# Mutating a nanobody against a DhaL domain protein

## The starting design

The starting design is a nanobody modelled against a DhaL domain-containing protein from a Chloroflexota bacterium, and it sits across a helix and the adjoining loop. All structures and outcomes here come from prediction, and none from experiment.

Target sequence: MDASMTERSPFKELDGNDLKRIFGAGTVWLERNAPFINSLNVFPVPDGDTGTNMLLTMQTAMRQANANHSPNAGEISAAISHGALLGARGNSGVILSQILRGMARGMDKREKIDATLFAEAGQARKN

Starting nanobody: QVQLVESGGGVVQPGRSLRLSCAASGSSGSAILMGWYRQAPGKQRELVASIIVDDGSTNYADSVKGRFTISRDNSKNTMYLQMNSLKPEDTAVYYCYAKYARIIRGGAPEAYDYWGQGTQVTVSS

Backbone model:
């Protein structure tokens, strides 16, 4: 068992700066792909702006996250969830904001989280 | 539709306090977040504080942390901003903001933004 001899153990911990990088990269991907997503008629009411609305939602989430300089994962996930709700547009934006809200509740203001807790937080969305 | 009406603005000296209120009336959905924005002359509108309705989670701009407190009275459908230790830099028009959700065709949620008309806060000796 050599996990203790590597700085990249299979249970790498994520802090608030790591969350900013992860969701930031997702936002860049969304920016590149929003026109494609808009073209997909993926909802019962095709309005042509699903990708744009998800992008706007994530841009506002990241604005709030980046304004918060704490390395605390729970604080950054809370900032992301507030920003996503502030920026939510359309049904896809509302749905995305609720997913991010559930993740923030699952992180419980922890200073760092591991990848398992991150996955569990993503599943913890509640009404 | 939803209408938001702010009150409580005014002129005060530095170091004093004010309490802003935002009364919401009418409804075509559920509030999911409420907040306060402000806009000083020559500056962009900025978020001051927000509160998520279902669990009371709050978020504050760094410039107001420790001095301002956002709260909500669900029984009166009213949001408040307690502003303590006011500084000249807090001079701005303060706007109440609410994001509502409404279930539309097929059970999908939709977001709606509502803004108040604004109330002036001036902090000056």
């Amino acid at each position: 068992m050599d996990a203790s001899m590597t700085e990249r153990s299979p249970f790498k911990e994520l802090d608030g700066n790591d969350l900013k990088r992860i969701f930031g990269a997702g936002t860049v991907w969304l920016e590149r792909n929003a026109p494609f997503i808009n073209s997909l008629n993926v909802f019962p009411v095709p309005d042509g702006d699903t990708g744009t609305n998800m992008l706007l939602t994530m841009q506002t989430a990241m604005r709030q996250a980046n304004a918060n300089h704490s390395p605390n994962a729970g604080e950054i996930s809370a900032a992301i969830s507030h920003g996503a709700l502030l920026g939510a547009r359309g049904n896809s934006g509302v749905i995305l904001s609720q997913i991010l809200r559930g993740m923030a509740r699952g992180m419980d203001k922890r200073e760092k989280i591991d990848a398992t807790l991150f996955a569990e937080a993503g599943q913890a969305r509640k009404n | 539709q939803v209408q938001l009406v702010e009150s409580g603005g005014g002129v005060v000296q530095p170091g004093r306090s004010l309490r802003l209120s935002c009364a919401a009336s009418g409804s075509s959905g559920s509030a999911i977040l409420m907040g306060w924005y402000r806009q000083a002359p020559g500056k962009q509108r900025e978020l001051v504080a927000s509160i998520i309705v279902d669990d009371g989670s709050t978020n504050y701009a760094d410039s107001v942390k420790g001095r301002f407190t956002i709260s909500r009275d669900n029984s009166k459908n009213t949001m408040y901003l307690q502003m303590n230790s006011l500084k000249p830099e807090d001079t701005a028009v303060y706007y109440c903001y609410a994001k509502y959700a409404r279930i539309i065709r097929g059970g999908a949620p939709e977001a709606y933004d509502y803004w108040g008309q604004g109330t002036q806060v001036t902090v000056s000796s």

Residues are numbered sequentially along each chain, without an antibody numbering scheme. The binder's CDR1 and CDR2 cover the target's helical His82, Leu85 and Leu86, with CDR2 also reaching Arg101. CDR3 lies along the target loop from Ala88 to Gly90 and continues to Asn91 and Val94.

Every mutation is in the binder. Each variant is built on and compared with the template, the best design up to that point.

## L33R and I52L

Leu33 in CDR1 rests against target Leu85 and Leu86, and Ile52 in CDR2 against target His82, Leu85 and Arg101. The predicted binding verdict for L33R with I52L is much worsened.

The model cannot place this variant reliably. Burying a charged arginine against leucines is a likely cause, although I52L may contribute.

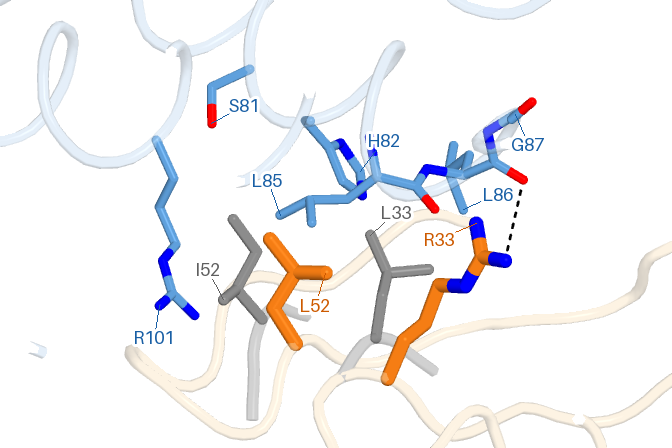
L33R and I52L near target His82, Leu85, Leu86 and Arg101, with old side chains gray, new ones orange and target residues blue. Only one of the repeated predictions is pictured each time, with dashes for its possible hydrogen bonds; only those that persist from model to model count as bonds in the text.

## D55S, S57T and A111G

In CDR2, Asp55 grazes target Arg101 and Arg105, and Ser57 hydrogen-bonds to target His82 through both backbone and side chain. Ala111 in CDR3 brushes target Ala88 and Val94. The computed call on these mutations is worse.

Thr57 keeps only the backbone bond, Ser55 has no lasting contact, and Gly111 just reaches Val94. Binder Lys99 also loses its bond to the backbone of target Leu86. Weaker polar anchoring and a more flexible CDR3 could both matter.

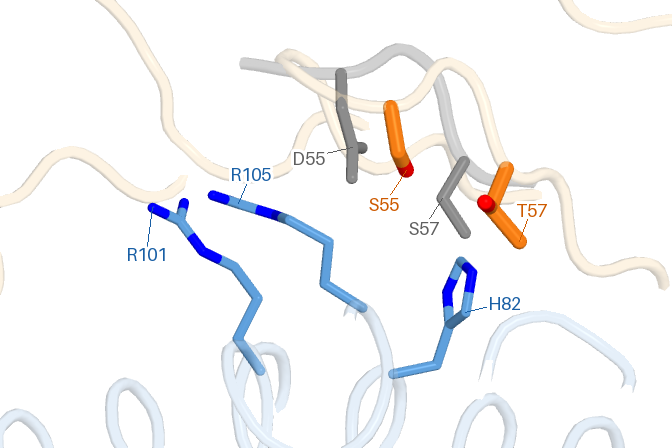
S57T and D55S near target His82, Arg101 and Arg105.

## L33Y and I52V

Leu33 and Ile52 share the nonpolar surface of target Leu85. Once L33Y and I52V are made, the modelled interaction is severely undermined.

No dependable arrangement emerges. Tyrosine may crowd the helix while the shorter valine leaves a gap, but their effects cannot be separated.

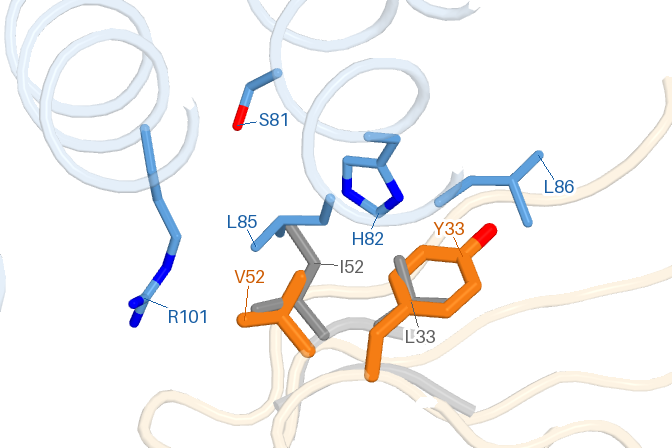
L33Y and I52V near target His82, Leu85, Leu86 and Arg101.

## S50G, D54S and Y97F

In CDR2, Ser50 hydrogen-bonds to target His82 and Asp54 forms a salt bridge with target Arg101. Tyr97 in CDR3 lies against target Leu86 and bonds to its backbone. For this set, predicted binding is greatly worsened.

Gly50 hardly meets His82, Ser54 holds Arg101 by a neutral hydrogen bond, and Phe97 keeps the packing without the backbone bond. Hydrogen bonds help fix a binder's orientation, so losing the hydroxyls at 50 and 97 is plausibly costly.

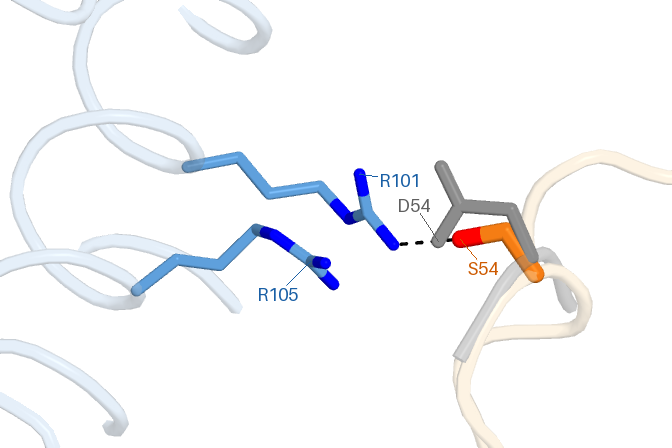
D54S near target Arg101 and Arg105.

## S50G and T58F

Ser50 bonds to target His82, which Thr58, also in CDR2, only skims. The prediction for S50G with T58F is far worse.

The binder's position becomes uncertain. A second poor result with glycine at 50 suggests that the serine matters, though the bulky Phe58 could also disturb CDR2.

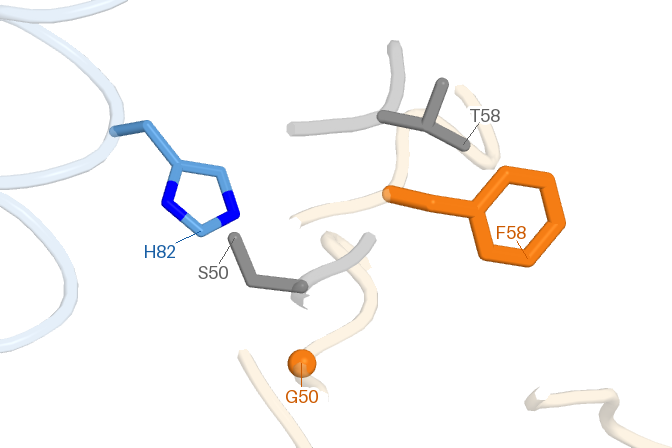
S50G and T58F near target His82.

## D54N, D55G and K99T

Asp54 pairs with target Arg101, and Asp55 lies loosely by target Arg101 and Arg105. Lys99 in CDR3 leans on target Leu86 and bonds to the backbone of Leu86 and Ala88, close to the like-charged Arg89. With D54N, D55G and K99T in place, the expected interaction is badly undermined.

The model finds no convincing placement. Threonine is probably too short to replace the lysine's bonds, and CDR2 loses negative charge facing the arginines at the same time.

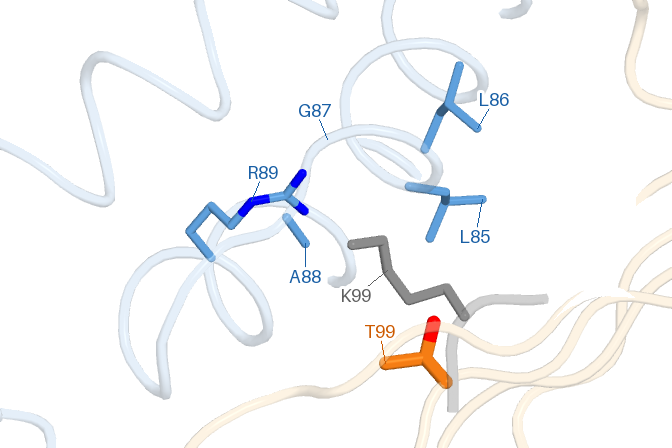
K99T near target Leu86, Ala88 and Arg89.

## D54Q and R105Y

Asp54 makes the salt bridge to target Arg101, while the binder's own Arg105, in CDR3, grazes target Pro44 and Val45. The modelled verdict for D54Q with R105Y is roughly steady.

Gln54 hydrogen-bonds to Arg101, Tyr105 has no consistent partner, and framework Asp62 gains a bond to target His69. A charge at 54 therefore seems dispensable, unless the other changes compensate. The starting design remains the template.

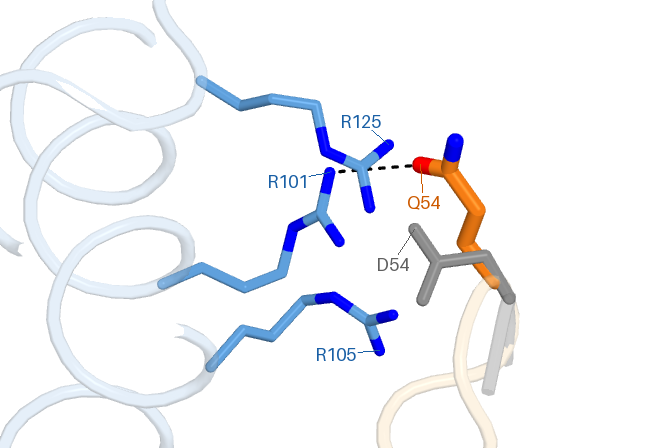
D54Q near target Arg101 and Arg105.

## L33F, K99Q and P109L

Leu33 and Lys99 both contact target Leu86, with Lys99 also bonding to the target backbone. Pro109 in CDR3 sits on target Val94. The computed call on these mutations is much worse.

The complex is too uncertain for contacts to be read. Another ring at 33 and another replacement of Lys99 echo earlier losses, and either could be responsible.

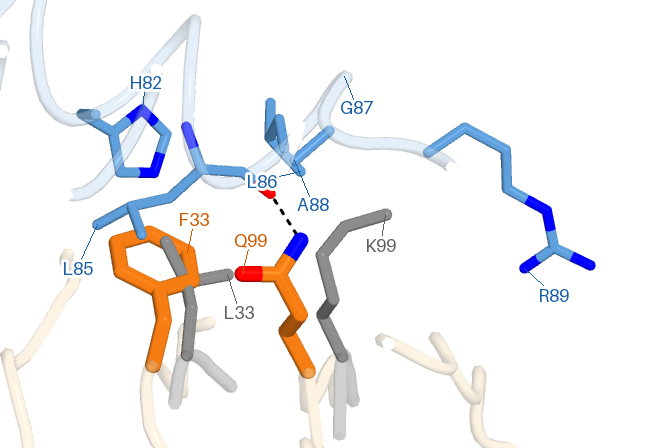
K99Q and L33F near target Leu85, Leu86, Ala88 and Arg89.

## P109L and A111P

In CDR3, Pro109 rests on target Val94, and Ala111 makes only glancing contact with target Ala88 and Val94. Once P109L and A111P are made, the predicted interaction is strengthened.

Leu109 keeps the Val94 contact, while Pro111 settles against target Arg89, Gly90 and Val94. A compact, rigid proline may fit the exposed surface at Gly90 and steady CDR3, though the gain belongs to the pair. Both mutations enter the template.

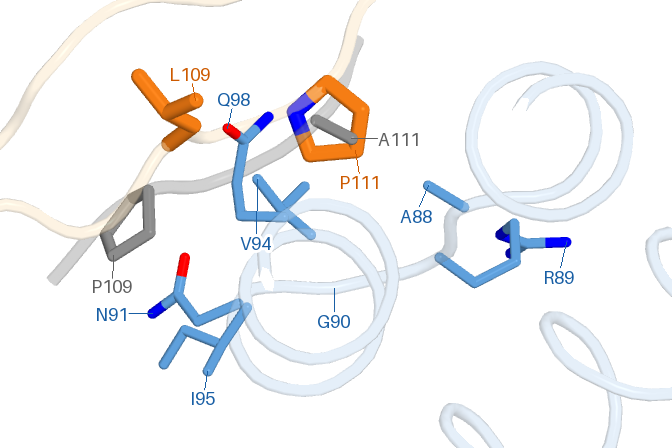
P109L and A111P near target Arg89, Gly90, Asn91 and Val94.

## I104L and P111I

Ile104 in CDR3 has no regular contact with the target, whereas Pro111 covers target Arg89, Gly90 and Val94. The predicted verdict for I104L with P111I is worsened.

Leu104 remains uninvolved, and Ile111 retains only Val94. Binder Lys99 loses its bond to target Ala88, and binder Ala108 leaves target Asn91. These wider losses suggest that the proline shapes the surrounding loop.

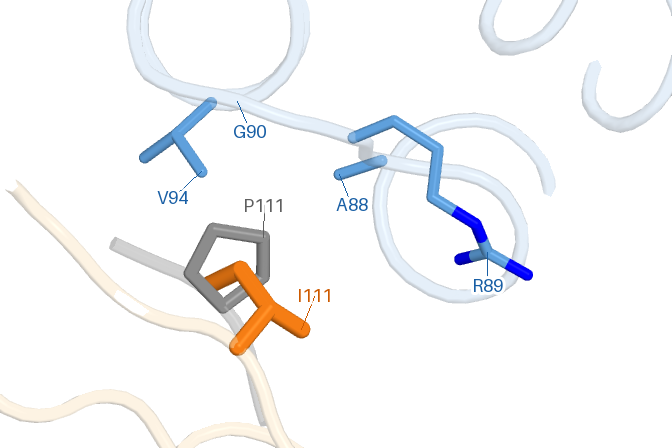
P111I near target Arg89, Gly90 and Val94.

## L33H and P111H

Leu33 lies on target Leu85 and Leu86, and Pro111 on the patch around target Gly90. With histidine at both positions, the modelled call is far worse.

No reliable binding mode appears. Polar rings probably make poor substitutes at these close nonpolar contacts.

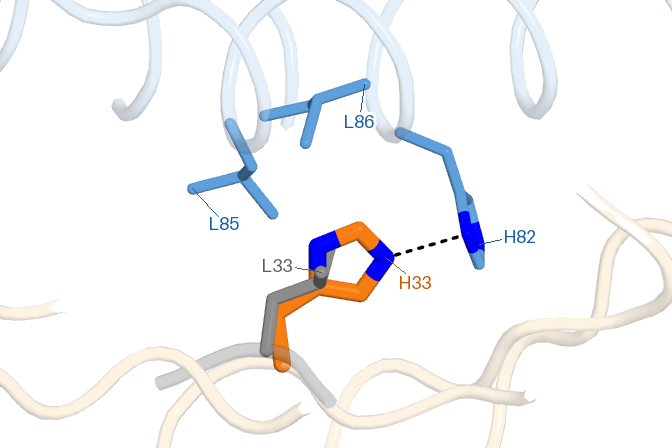
L33H near target His82, Leu85 and Leu86.

## I32L, L33I and I52M

Ile32 in CDR1, Leu33 and Ile52 all meet target Leu85. Leu33 also reaches target Leu86, and Ile52 target His82 and Arg101. After I32L, L33I and I52M, the computed interaction is strengthened.

Leu32 and Met52 keep their predecessors' partners, and Ile33 adds His82. Binder Ser50 now packs against target Leu86 and Lys99 against target Ala88, although binder Asn59 loses its bond to target Gln64. Reshaping these side chains while keeping them nonpolar appears to seat the helix more closely. All three mutations join the template.

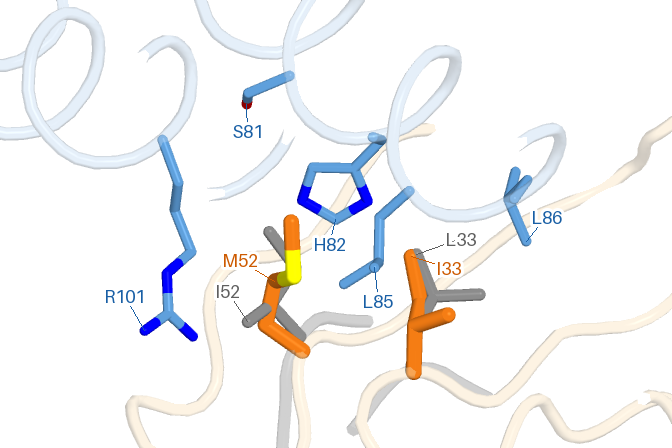
I52M and L33I near target His82, Leu85, Leu86 and Arg101.

## I33L, R105D and P111S

In this template Ile33 contacts target His82, Leu85 and Leu86, binder Arg105 has no stable partner, and Pro111 contacts target Gly90 and Val94. Predicted binding with I33L, R105D and P111S is worsened.

Leu33 keeps the same partners, and Asp105 finds none. Ser111 trades the proline's packing for a bond to the backbone of target Ala88. Binder Ser50 and Tyr97 lose their packing and backbone bond, respectively, at target Leu86, and framework Leu47 leaves target Gln64. The missing proline is a plausible cause, but the reversion at 33 may also shift the fit.

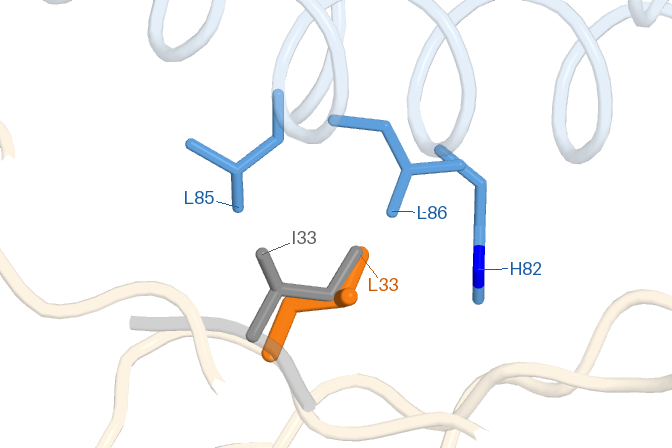
I33L near target His82, Leu85 and Leu86.

## T58V and P111V

Thr58 lightly touches target His82 and Lys109, while Pro111 rests on target Gly90 and Val94. The computed call on T58V with P111V is worse.

Val58 still skims His82, Val111 keeps only Val94, and binder Asn59 parts from target Ala79. Like isoleucine, valine misses Gly90, which suggests that hydrophobicity alone cannot replace the proline's shape.

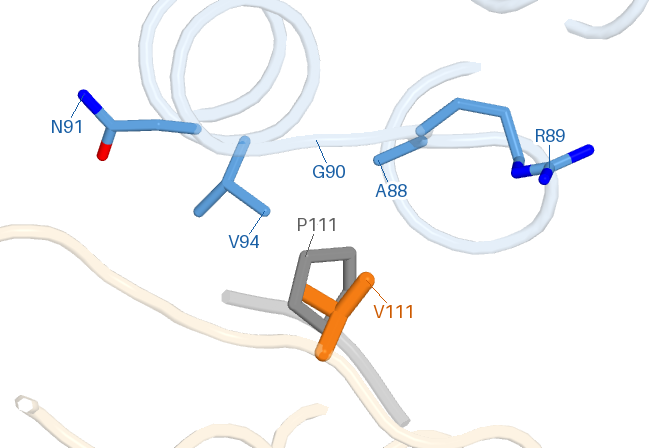
P111V near target Gly90 and Val94.

## I104T and E110Y

Ile104 makes no persistent contact, and Glu110, also in CDR3, lies against target Gly90. Once I104T and E110Y are made, the predicted interaction is about preserved.

Thr104 stays unengaged, and Tyr110 contacts target Gly90 and Asn91. Framework Lys65 loses a bond to target Asn68, possibly offsetting the added packing. Neither mutation is carried forward.

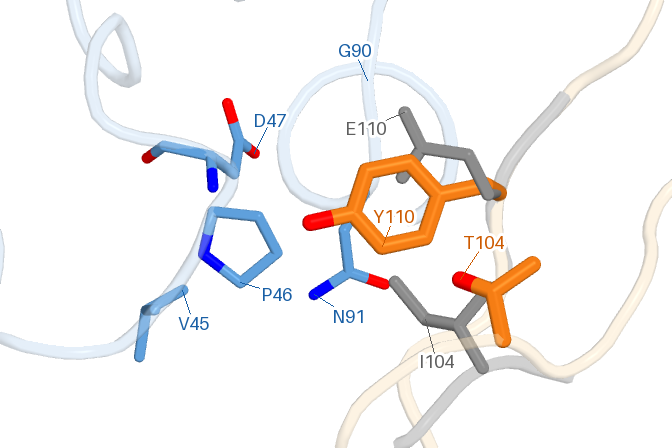
E110Y and I104T near target Val45, Gly90 and Asn91.

## D55N, I104R and L109I

In this template Asp55 forms a salt bridge with target Arg105, Ile104 has no fixed partner, and the backbone of Leu109 bonds to target Asn91. The modelled verdict for D55N, I104R and L109I is essentially steady.

Asn55 only brushes the target arginines, binder Asp54 loses its bridge to target Arg105, and Arg104 makes no lasting contact. Ile109 keeps the Asn91 bond, adds one to that residue's backbone and meets target Val94, while binder Met52 gains target Ser81 and Leu47 loses target Gln64. Gains and losses may cancel, and the template is unchanged.

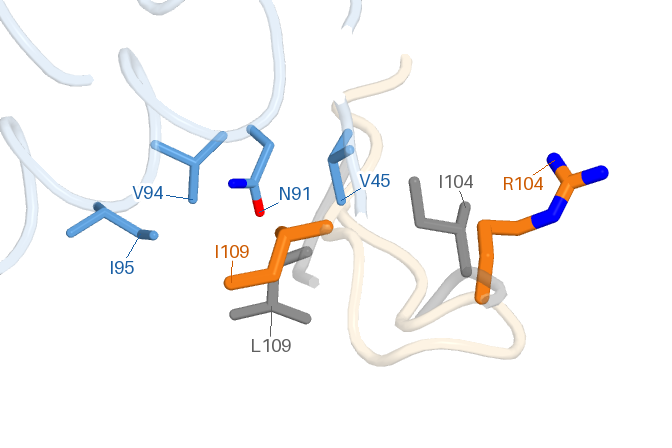
L109I and I104R near target Val45, Asn91 and Val94.

## The final design

The best design carries I32L, L33I, I52M, P109L and A111P. It is predicted to bind far better than the starting design, with moderate confidence in the modelled interface.

Final nanobody: QVQLVESGGGVVQPGRSLRLSCAASGSSGSALIMGWYRQAPGKQRELVASIMVDDGSTNYADSVKGRFTISRDNSKNTMYLQMNSLKPEDTAVYYCYAKYARIIRGGALEPYDYWGQGTQVTVSS

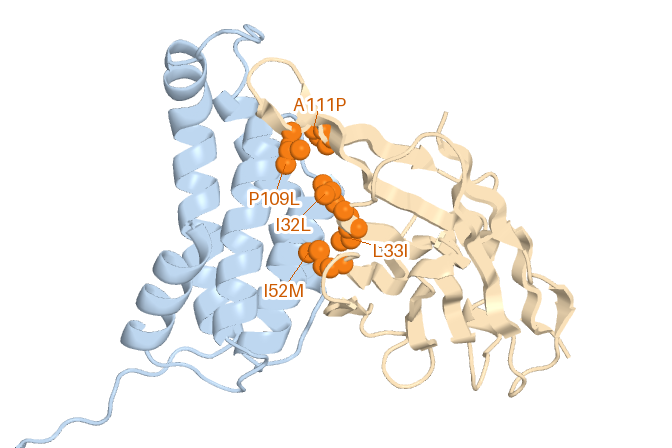
The final complex, with the target pale blue, the binder pale orange and the side chains that differ from the start as orange spheres.

## What this target wants from a binder

The predictions favor aliphatic cover over target His82, Leu85 and Leu86, supplied by binder Leu32, Ile33 and Met52. Arginine and aromatic rings at 33 are best avoided, since every variant carrying one loses its defined placement, although always alongside other mutations.

Around that patch, the models favor keeping the binder's polar anchors: Ser50 and Ser57 for target His82, and Tyr97 and Lys99 for the target backbone at Leu86 and Ala88. At target Gly90 and Val94 they favor proline at binder position 111, as every variant that replaces it fares worse. Leucine or isoleucine suits 109, where the backbone can bond to target Asn91.

The edges appear more forgiving. Binder Asp54 and Asp55 complement target Arg101 and Arg105, yet variants with a neutral amide at one or the other hold level. Changes at binder 104, 105 and 110 can also be tolerated, but none comes with a predicted gain.